Side-chain swaps in a nanobody against a sulfur carrier protein

The target is the molybdopterin synthase sulfur carrier subunit from Pseudomonadota.

Target sequence: MQTHKQIDVLYFASLAEQAGKDEERLSFDGDSLVALYQQLTERYNFRLAQHKIAVAINHEITDWDTPIQQGDIVAFIPPVAGG

Starting nanobody, numbered sequentially rather than by an antibody scheme: EVQLLESGGGEVQPGGSLRLSCAASGFTFSDYSMSWYRQAPGKQREWVSVIGTKGYTHYAESVKGRFTISRDNAKNTLYLQMSSLRAEDTAVYYCVRLERIYYGGRPRLGFYWGQGTLVTVKP

Here is the predicted structure of the unmutated complex.
């Protein structure tokens, strides 16, 4: 009956600052990376537009239309990753 | 041992072109996402471009249309074709392997860095 997924989200640089955390586990209904980023932008007031961000699922760089699956680790990588 | 060896840097005039190469060894190159990062004097490191194992690419806005990342898995080599170079592209360019690591039991995106190659665009 479960219609949503448990995923981990990793935040870097300014996204981590804006979220106030480096990571979170969350329930997400659907499979869209675009929708996930939009939801998190509304929650944390992210200032970076999606098109400026690389996205990875399970440490693999992917495109934004790749579907999210149960247990995925999603990383949002802004242009300045720190260091 | 894992090695990333960058080459192709040098001095170039504005509007010129360079091709950077990164020879990878000590790991299964085709299994890893790769990236070029750069660091200008006094600035933070920033990614320039990334490429996944299936060939998906992403570029920083400042280089879109001018730089092209590519990989040759048969030669274990990552490339960055740079064109229309500008003074602000002056930086040390690093080949980077992306990997999953764990810190305190939490997954993190890890970075294995090459030694870098200097690109200087004359003013």

Every structure and effect described here comes from comparing computed models, not from measurement.

The first mutant swaps the binder's Arg108 to Lys in CDR3, where the arginine forms a salt bridge with target Asp22. The target is predicted to find it about as tight a partner as the starting design, which remains the reference. Lysine pairs with target Glu23 instead, and binder Glu61 loses contact with target His51. Either cation apparently suits this acidic patch.

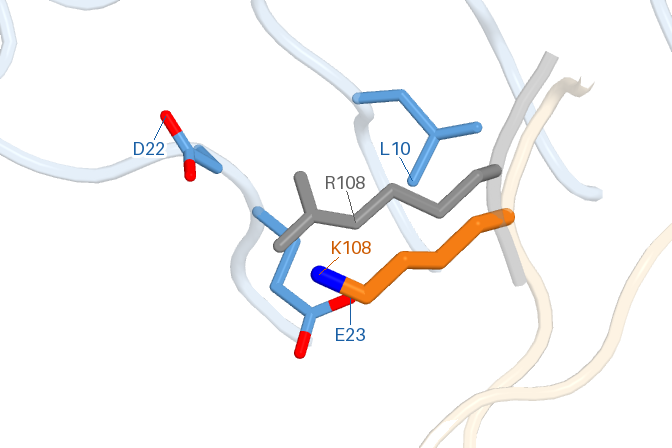
Arg108 to Lys, with the old side chain gray, the new one orange, and target Leu10, Asp22 and Glu23 blue. Only one of the repeated predictions is pictured each time, with dashes for its possible hydrogen bonds; a bond that most other predictions lack is treated as absent in the text.

The next mutant combines Arg108 to Lys with Arg106 to Pro, replacing the CDR3 partners of target Asp22 and Glu23, respectively. With both introduced, predicted affinity falls. No reliable pose emerges, but since the lysine alone is tolerated, suspicion rests on the uncharged, rigid proline.

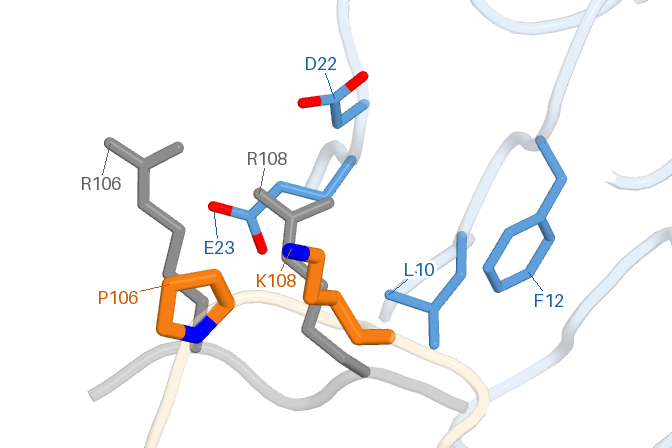
Arg108 to Lys and Arg106 to Pro, overlaid on the reference pose near target Asp22 and Glu23.

Arg108 to Tyr puts an aromatic ring in place of the partner of target Asp22. The swap decreases computed affinity, plausibly because tyrosine lacks the charge that lysine preserves.

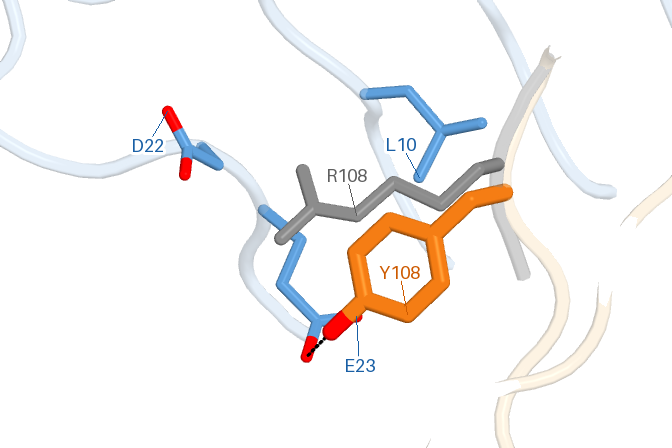
Arg108 to Tyr beside target Leu10, Asp22 and Glu23.

Pro107 to Gly alters a CDR3 residue resting against Ile73 on a target strand. This is a predicted loss for binding. Glycine offers no nonpolar side chain and may also loosen the loop between the two arginines.

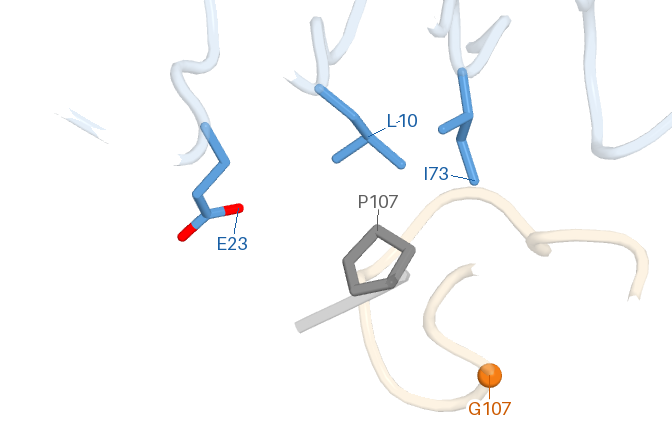
Pro107 to Gly, overlaid on the reference pose near target Leu10, Glu23 and Ile73.

In CDR2, Gly52 to Tyr accompanies Tyr56 to Glu. The glycine grazes target Glu60 and Ile61, while Tyr56 lies against target Thr62 and Asp63. With both installed, the nanobody is expected to be an inferior binder. Crowding at 52 or a negative charge near target Asp63 could each be responsible.

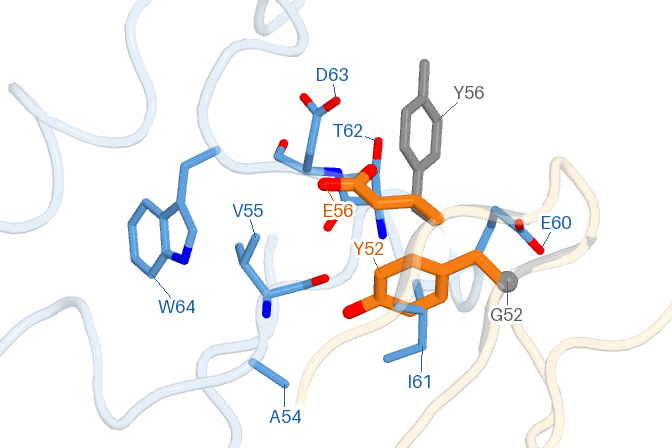
Gly52 to Tyr and Tyr56 to Glu, overlaid on the reference pose along target Glu60 through Trp64.

Ser33 to Tyr changes a CDR1 residue that touches target Ile61 and hydrogen-bonds to its backbone. The target is predicted to find this mutant a looser partner. A long ring probably cannot place its hydroxyl where serine does.

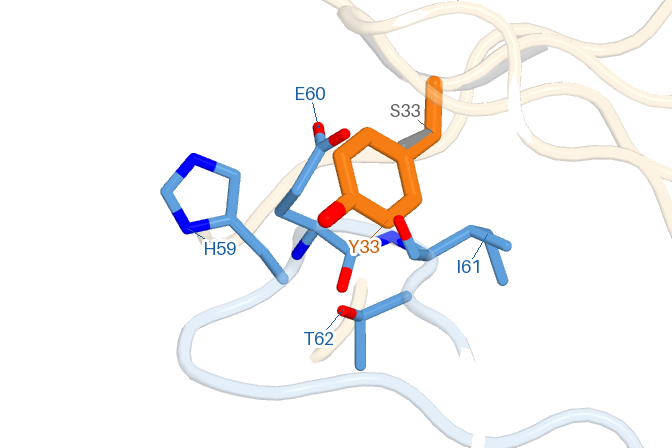
Ser33 to Tyr, overlaid on the reference pose near target His59 through Thr62.

Tyr56 to Arg replaces the ring lying on target Thr62 and Asp63. With arginine introduced, modelled affinity falls. Its placement is uncertain, but the site may value flat packing over a charge complementary to the aspartate.

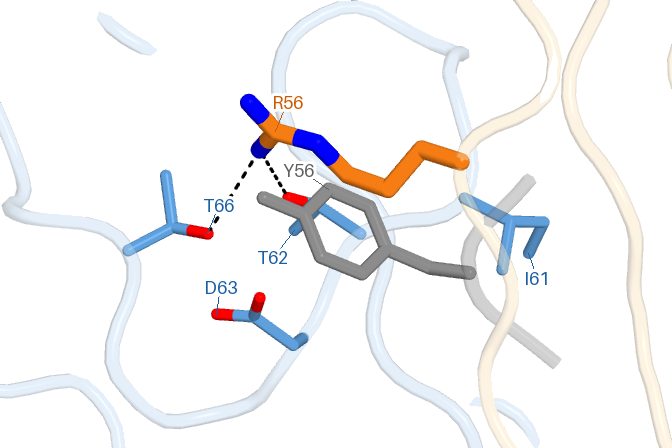
Tyr56 to Arg beside target Ile61, Thr62, Asp63 and Thr66.

Arg106 to Lys keeps the charge of a residue that both packs and forms a salt bridge with target Glu23. The swap decreases predicted affinity. Charge alone seems insufficient here, and arginine's reach and broad guanidinium group may matter.

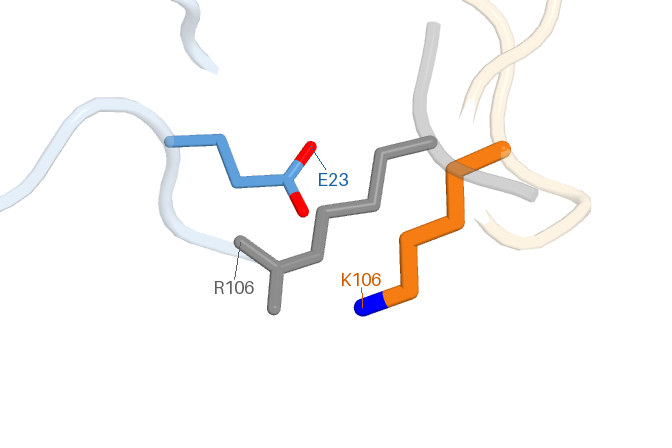
Arg106 to Lys beside target Glu23.

Gly52 to Tyr now comes with Lys54 to His. Both original CDR2 residues brush target Glu60, and the glycine also skims Ile61. The pair is a computed loss for binding. Bulk at 52 is again a possible cause, as is removing a cation near the glutamate.

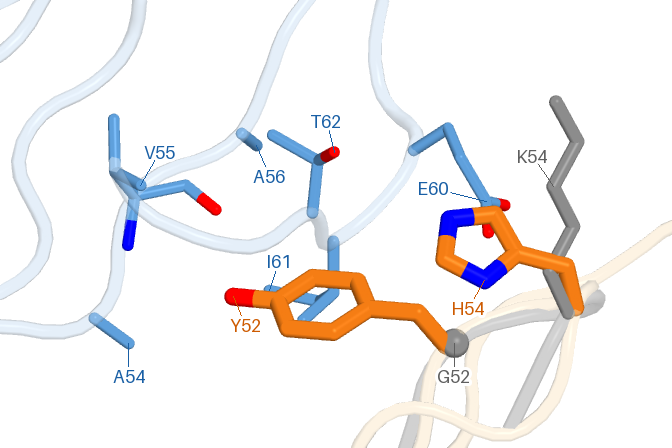
Gly52 to Tyr and Lys54 to His, overlaid on the reference pose near target Glu60 and Ile61.

Arg106 to Leu makes the partner of target Glu23 nonpolar. With leucine installed, the nanobody is predicted to be an inferior binder. Leucine cannot form a salt bridge, which fits a specific preference for arginine.

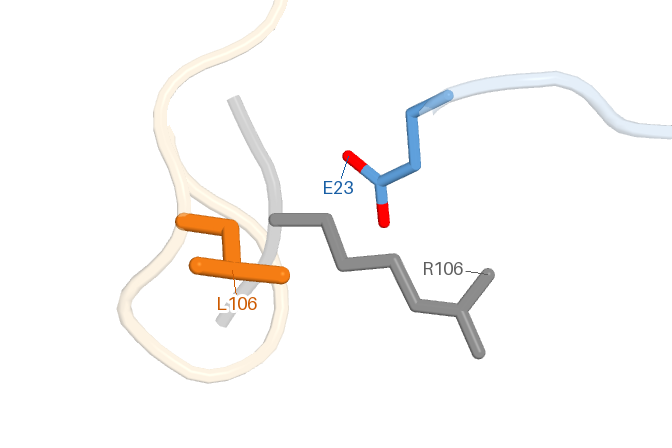
Arg106 to Leu beside target Glu23.

Leu109 to Gln changes a CDR3 residue nestled among target Phe12, His59 and Ile77. The target is expected to find it a looser partner. This largely hydrophobic patch probably offers little return for stripping water from an amide.

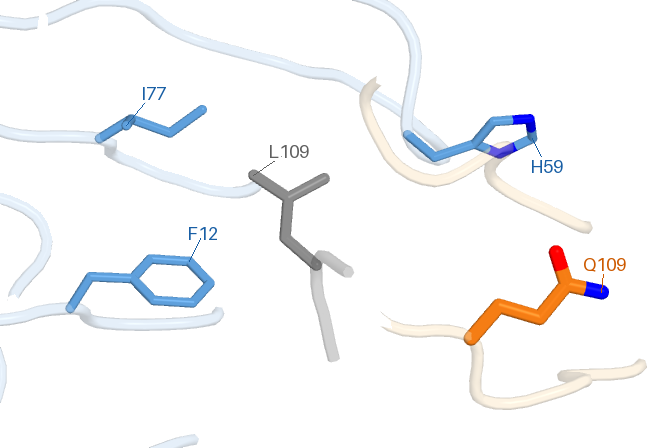
Leu109 to Gln, overlaid on the reference pose near target Phe12, His59 and Ile77.

Arg108 to Phe exchanges the partner of target Asp22 for a nonpolar ring. With it introduced, computed affinity falls. As with tyrosine, the missing charge is the likely reason.

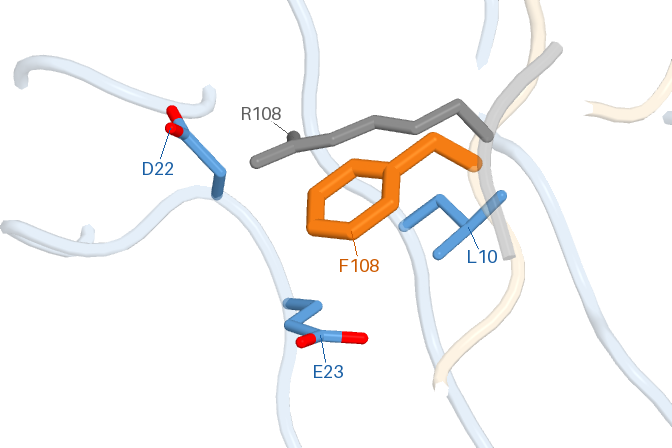
Arg108 to Phe beside target Leu10, Asp22 and Glu23.

His58 to Phe in CDR2 is paired with Arg100 to Lys in CDR3. The old residues touch target Ala54 and His59, respectively. Introducing both increases predicted affinity, and this mutant becomes the reference. Phe58 contacts target Ala54, Ile61, Thr62 and Trp64. Lys100 stays against target His59, to which binder Arg108 gains a backbone hydrogen bond. Either broader packing or a better-seated CDR3 could contribute, so neither swap can take the credit alone.

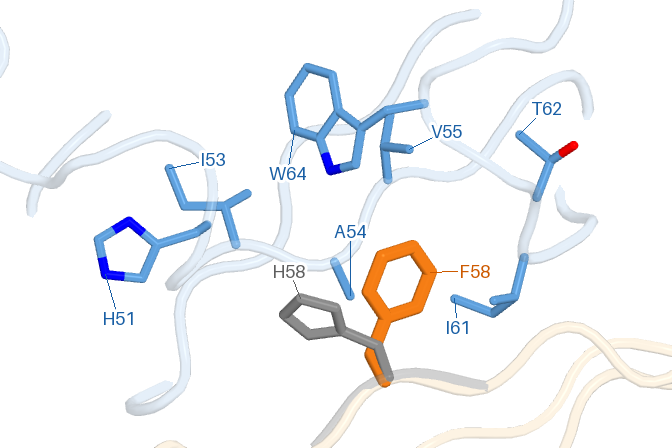
His58 to Phe among target Ala54, Ile61, Thr62 and Trp64.

Lys100 to Tyr replaces the new lysine lying against target His59. This is a large predicted loss for binding. The complex cannot be modelled with confidence, but the position may need a flexible cation, as both arginine and lysine are.

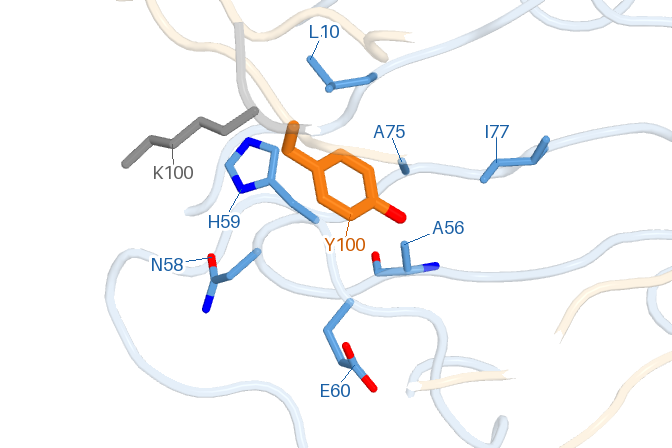
Lys100 to Tyr, overlaid on the reference pose near target Asn58, His59 and Glu60.

Ser33 to Trp and Gly52 to Leu enlarge two residues facing target Glu60 and Ile61. The serine now hydrogen-bonds to both, while the glycine only grazes them. With these swaps installed, the nanobody is expected to be a far inferior binder. Lost hydrogen bonds, crowding or both may keep it off this target loop.

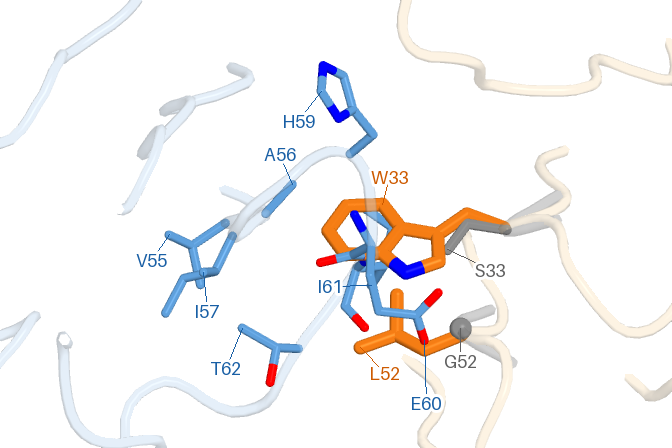
Ser33 to Trp and Gly52 to Leu, overlaid on the reference pose near target Glu60 and Ile61.

Arg106 to Ser comes with Pro107 to Ala. In this reference the arginine bridges target Asp8 and Glu23, close to the like-charged Arg25, and the proline meets target Ile73. The target is predicted to find this a much looser partner. The swaps presumably sacrifice salt bridges and loop rigidity together, in unknown shares.

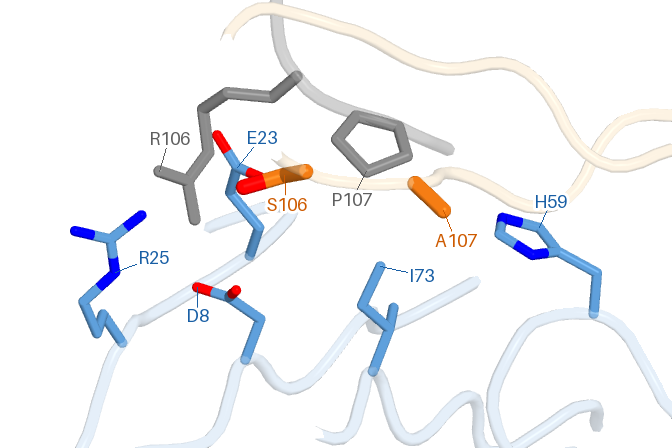
Arg106 to Ser and Pro107 to Ala, overlaid on the reference pose near target Asp8, Glu23, Arg25 and Ile73.

Leu98 to Phe enlarges a CDR3 residue in contact with target Ile61. With it introduced, modelled affinity rises, and the swap is carried into the reference. Phenylalanine touches the same isoleucine, so no new partner explains the gain, though the ring may cover it more fully.

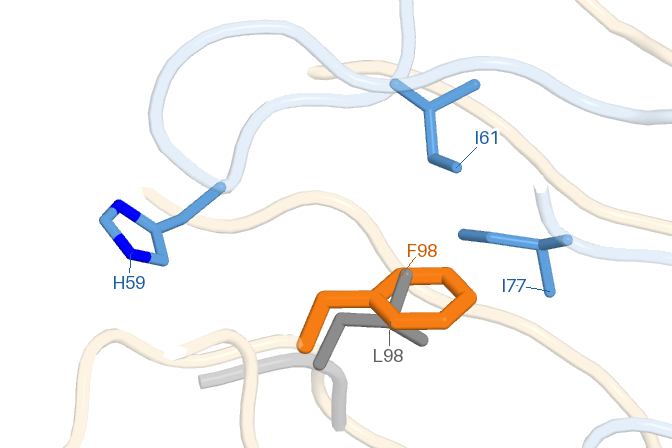
Leu98 to Phe beside target His59, Ile61 and Ile77.

Phe58 to His restores the original CDR2 residue where the phenyl ring now rests only on target Ala54. This is a predicted gain for binding, and the mutant becomes the reference. Histidine hydrogen-bonds to the backbone of target His51 and Ile53. Elsewhere, binder Val50 gains contact with target Ala54, and binder Arg106 loses its bridge to target Glu23. A polar ring seems to suit this backbone, at least alongside Phe98 and Lys100, which cautions against crediting Phe58 for the earlier gain.

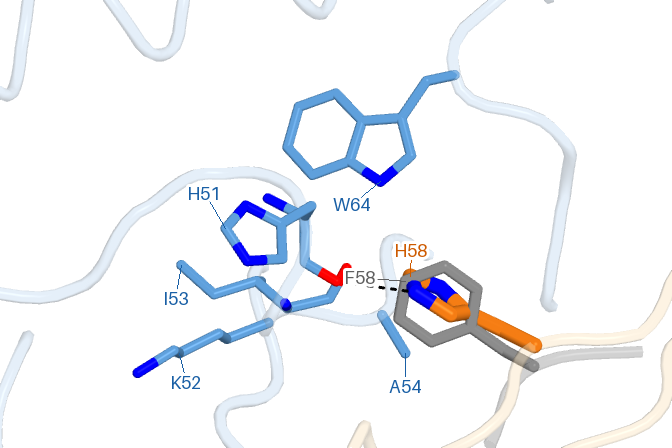
Phe58 to His beside target His51, Ile53, Ala54 and Trp64.

Gly52 to Ala is combined with Arg108 to Leu. The glycine skims target Glu60 and Ile61, while the arginine now lies on target Leu10, pairs with Glu23 and makes a backbone hydrogen bond to His59. With both installed, the nanobody is predicted to be a far inferior binder, and the reference stands. Losing the charge fits the other results at 108, although even a methyl group at 52 may contribute.

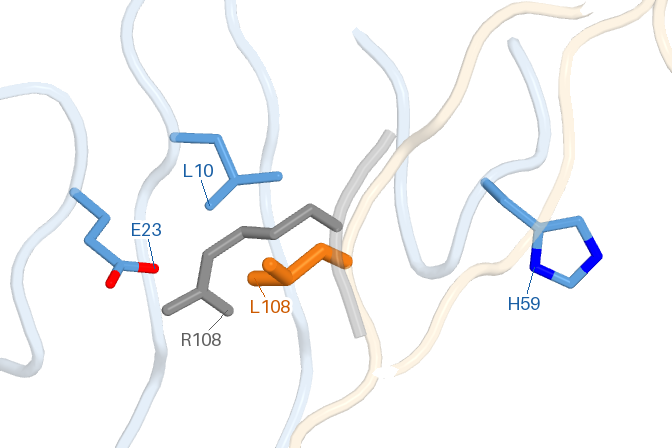
Arg108 to Leu beside target Leu10, Glu23 and His59.

The best design overall differs from the start by Leu98 to Phe and Arg100 to Lys. It is predicted to bind far better than the start, with moderate confidence in its modelled interface.

Final sequence: EVQLLESGGGEVQPGGSLRLSCAASGFTFSDYSMSWYRQAPGKQREWVSVIGTKGYTHYAESVKGRFTISRDNAKNTLYLQMSSLRAEDTAVYYCVRFEKIYYGGRPRLGFYWGQGTLVTVKP

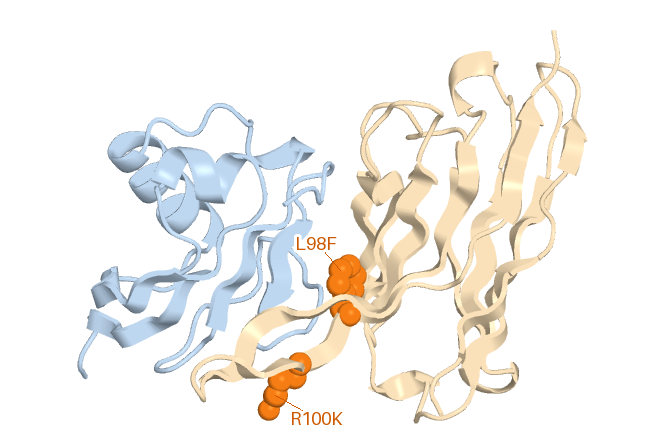
The final complex, with the target pale blue, the binder pale orange, and binder Phe98 and Lys100 as orange spheres.

The predictions favor a binder that fits closely around the target loop from His59 to Asp63. Binder Ser33 and Thr53 supply hydrogen bonds, Val50 and Phe98 cover target Ile61, Tyr56 lays a ring against target Asp63, and Lys100 meets target His59. Nearby, a hydrogen-bonding histidine is preferred at binder position 58 in the final setting. Framework Trp47, never varied, engages target Ile53, Ala54 and Ile77 through Pro79.

Further along CDR3, the models favor arginine specifically at 106 and a cation at 108, facing the target's acidic residues, with proline at 107 and a hydrophobic leucine at 109 against its nonpolar ones. They disfavor uncharged residues at 106 or 108, glycine at 107, glutamine at 109, arginine at 56, and large rings at 33 or 100. Glycine is the safer choice at 52, since every mutant that enlarges it fares worse, although none changes it alone.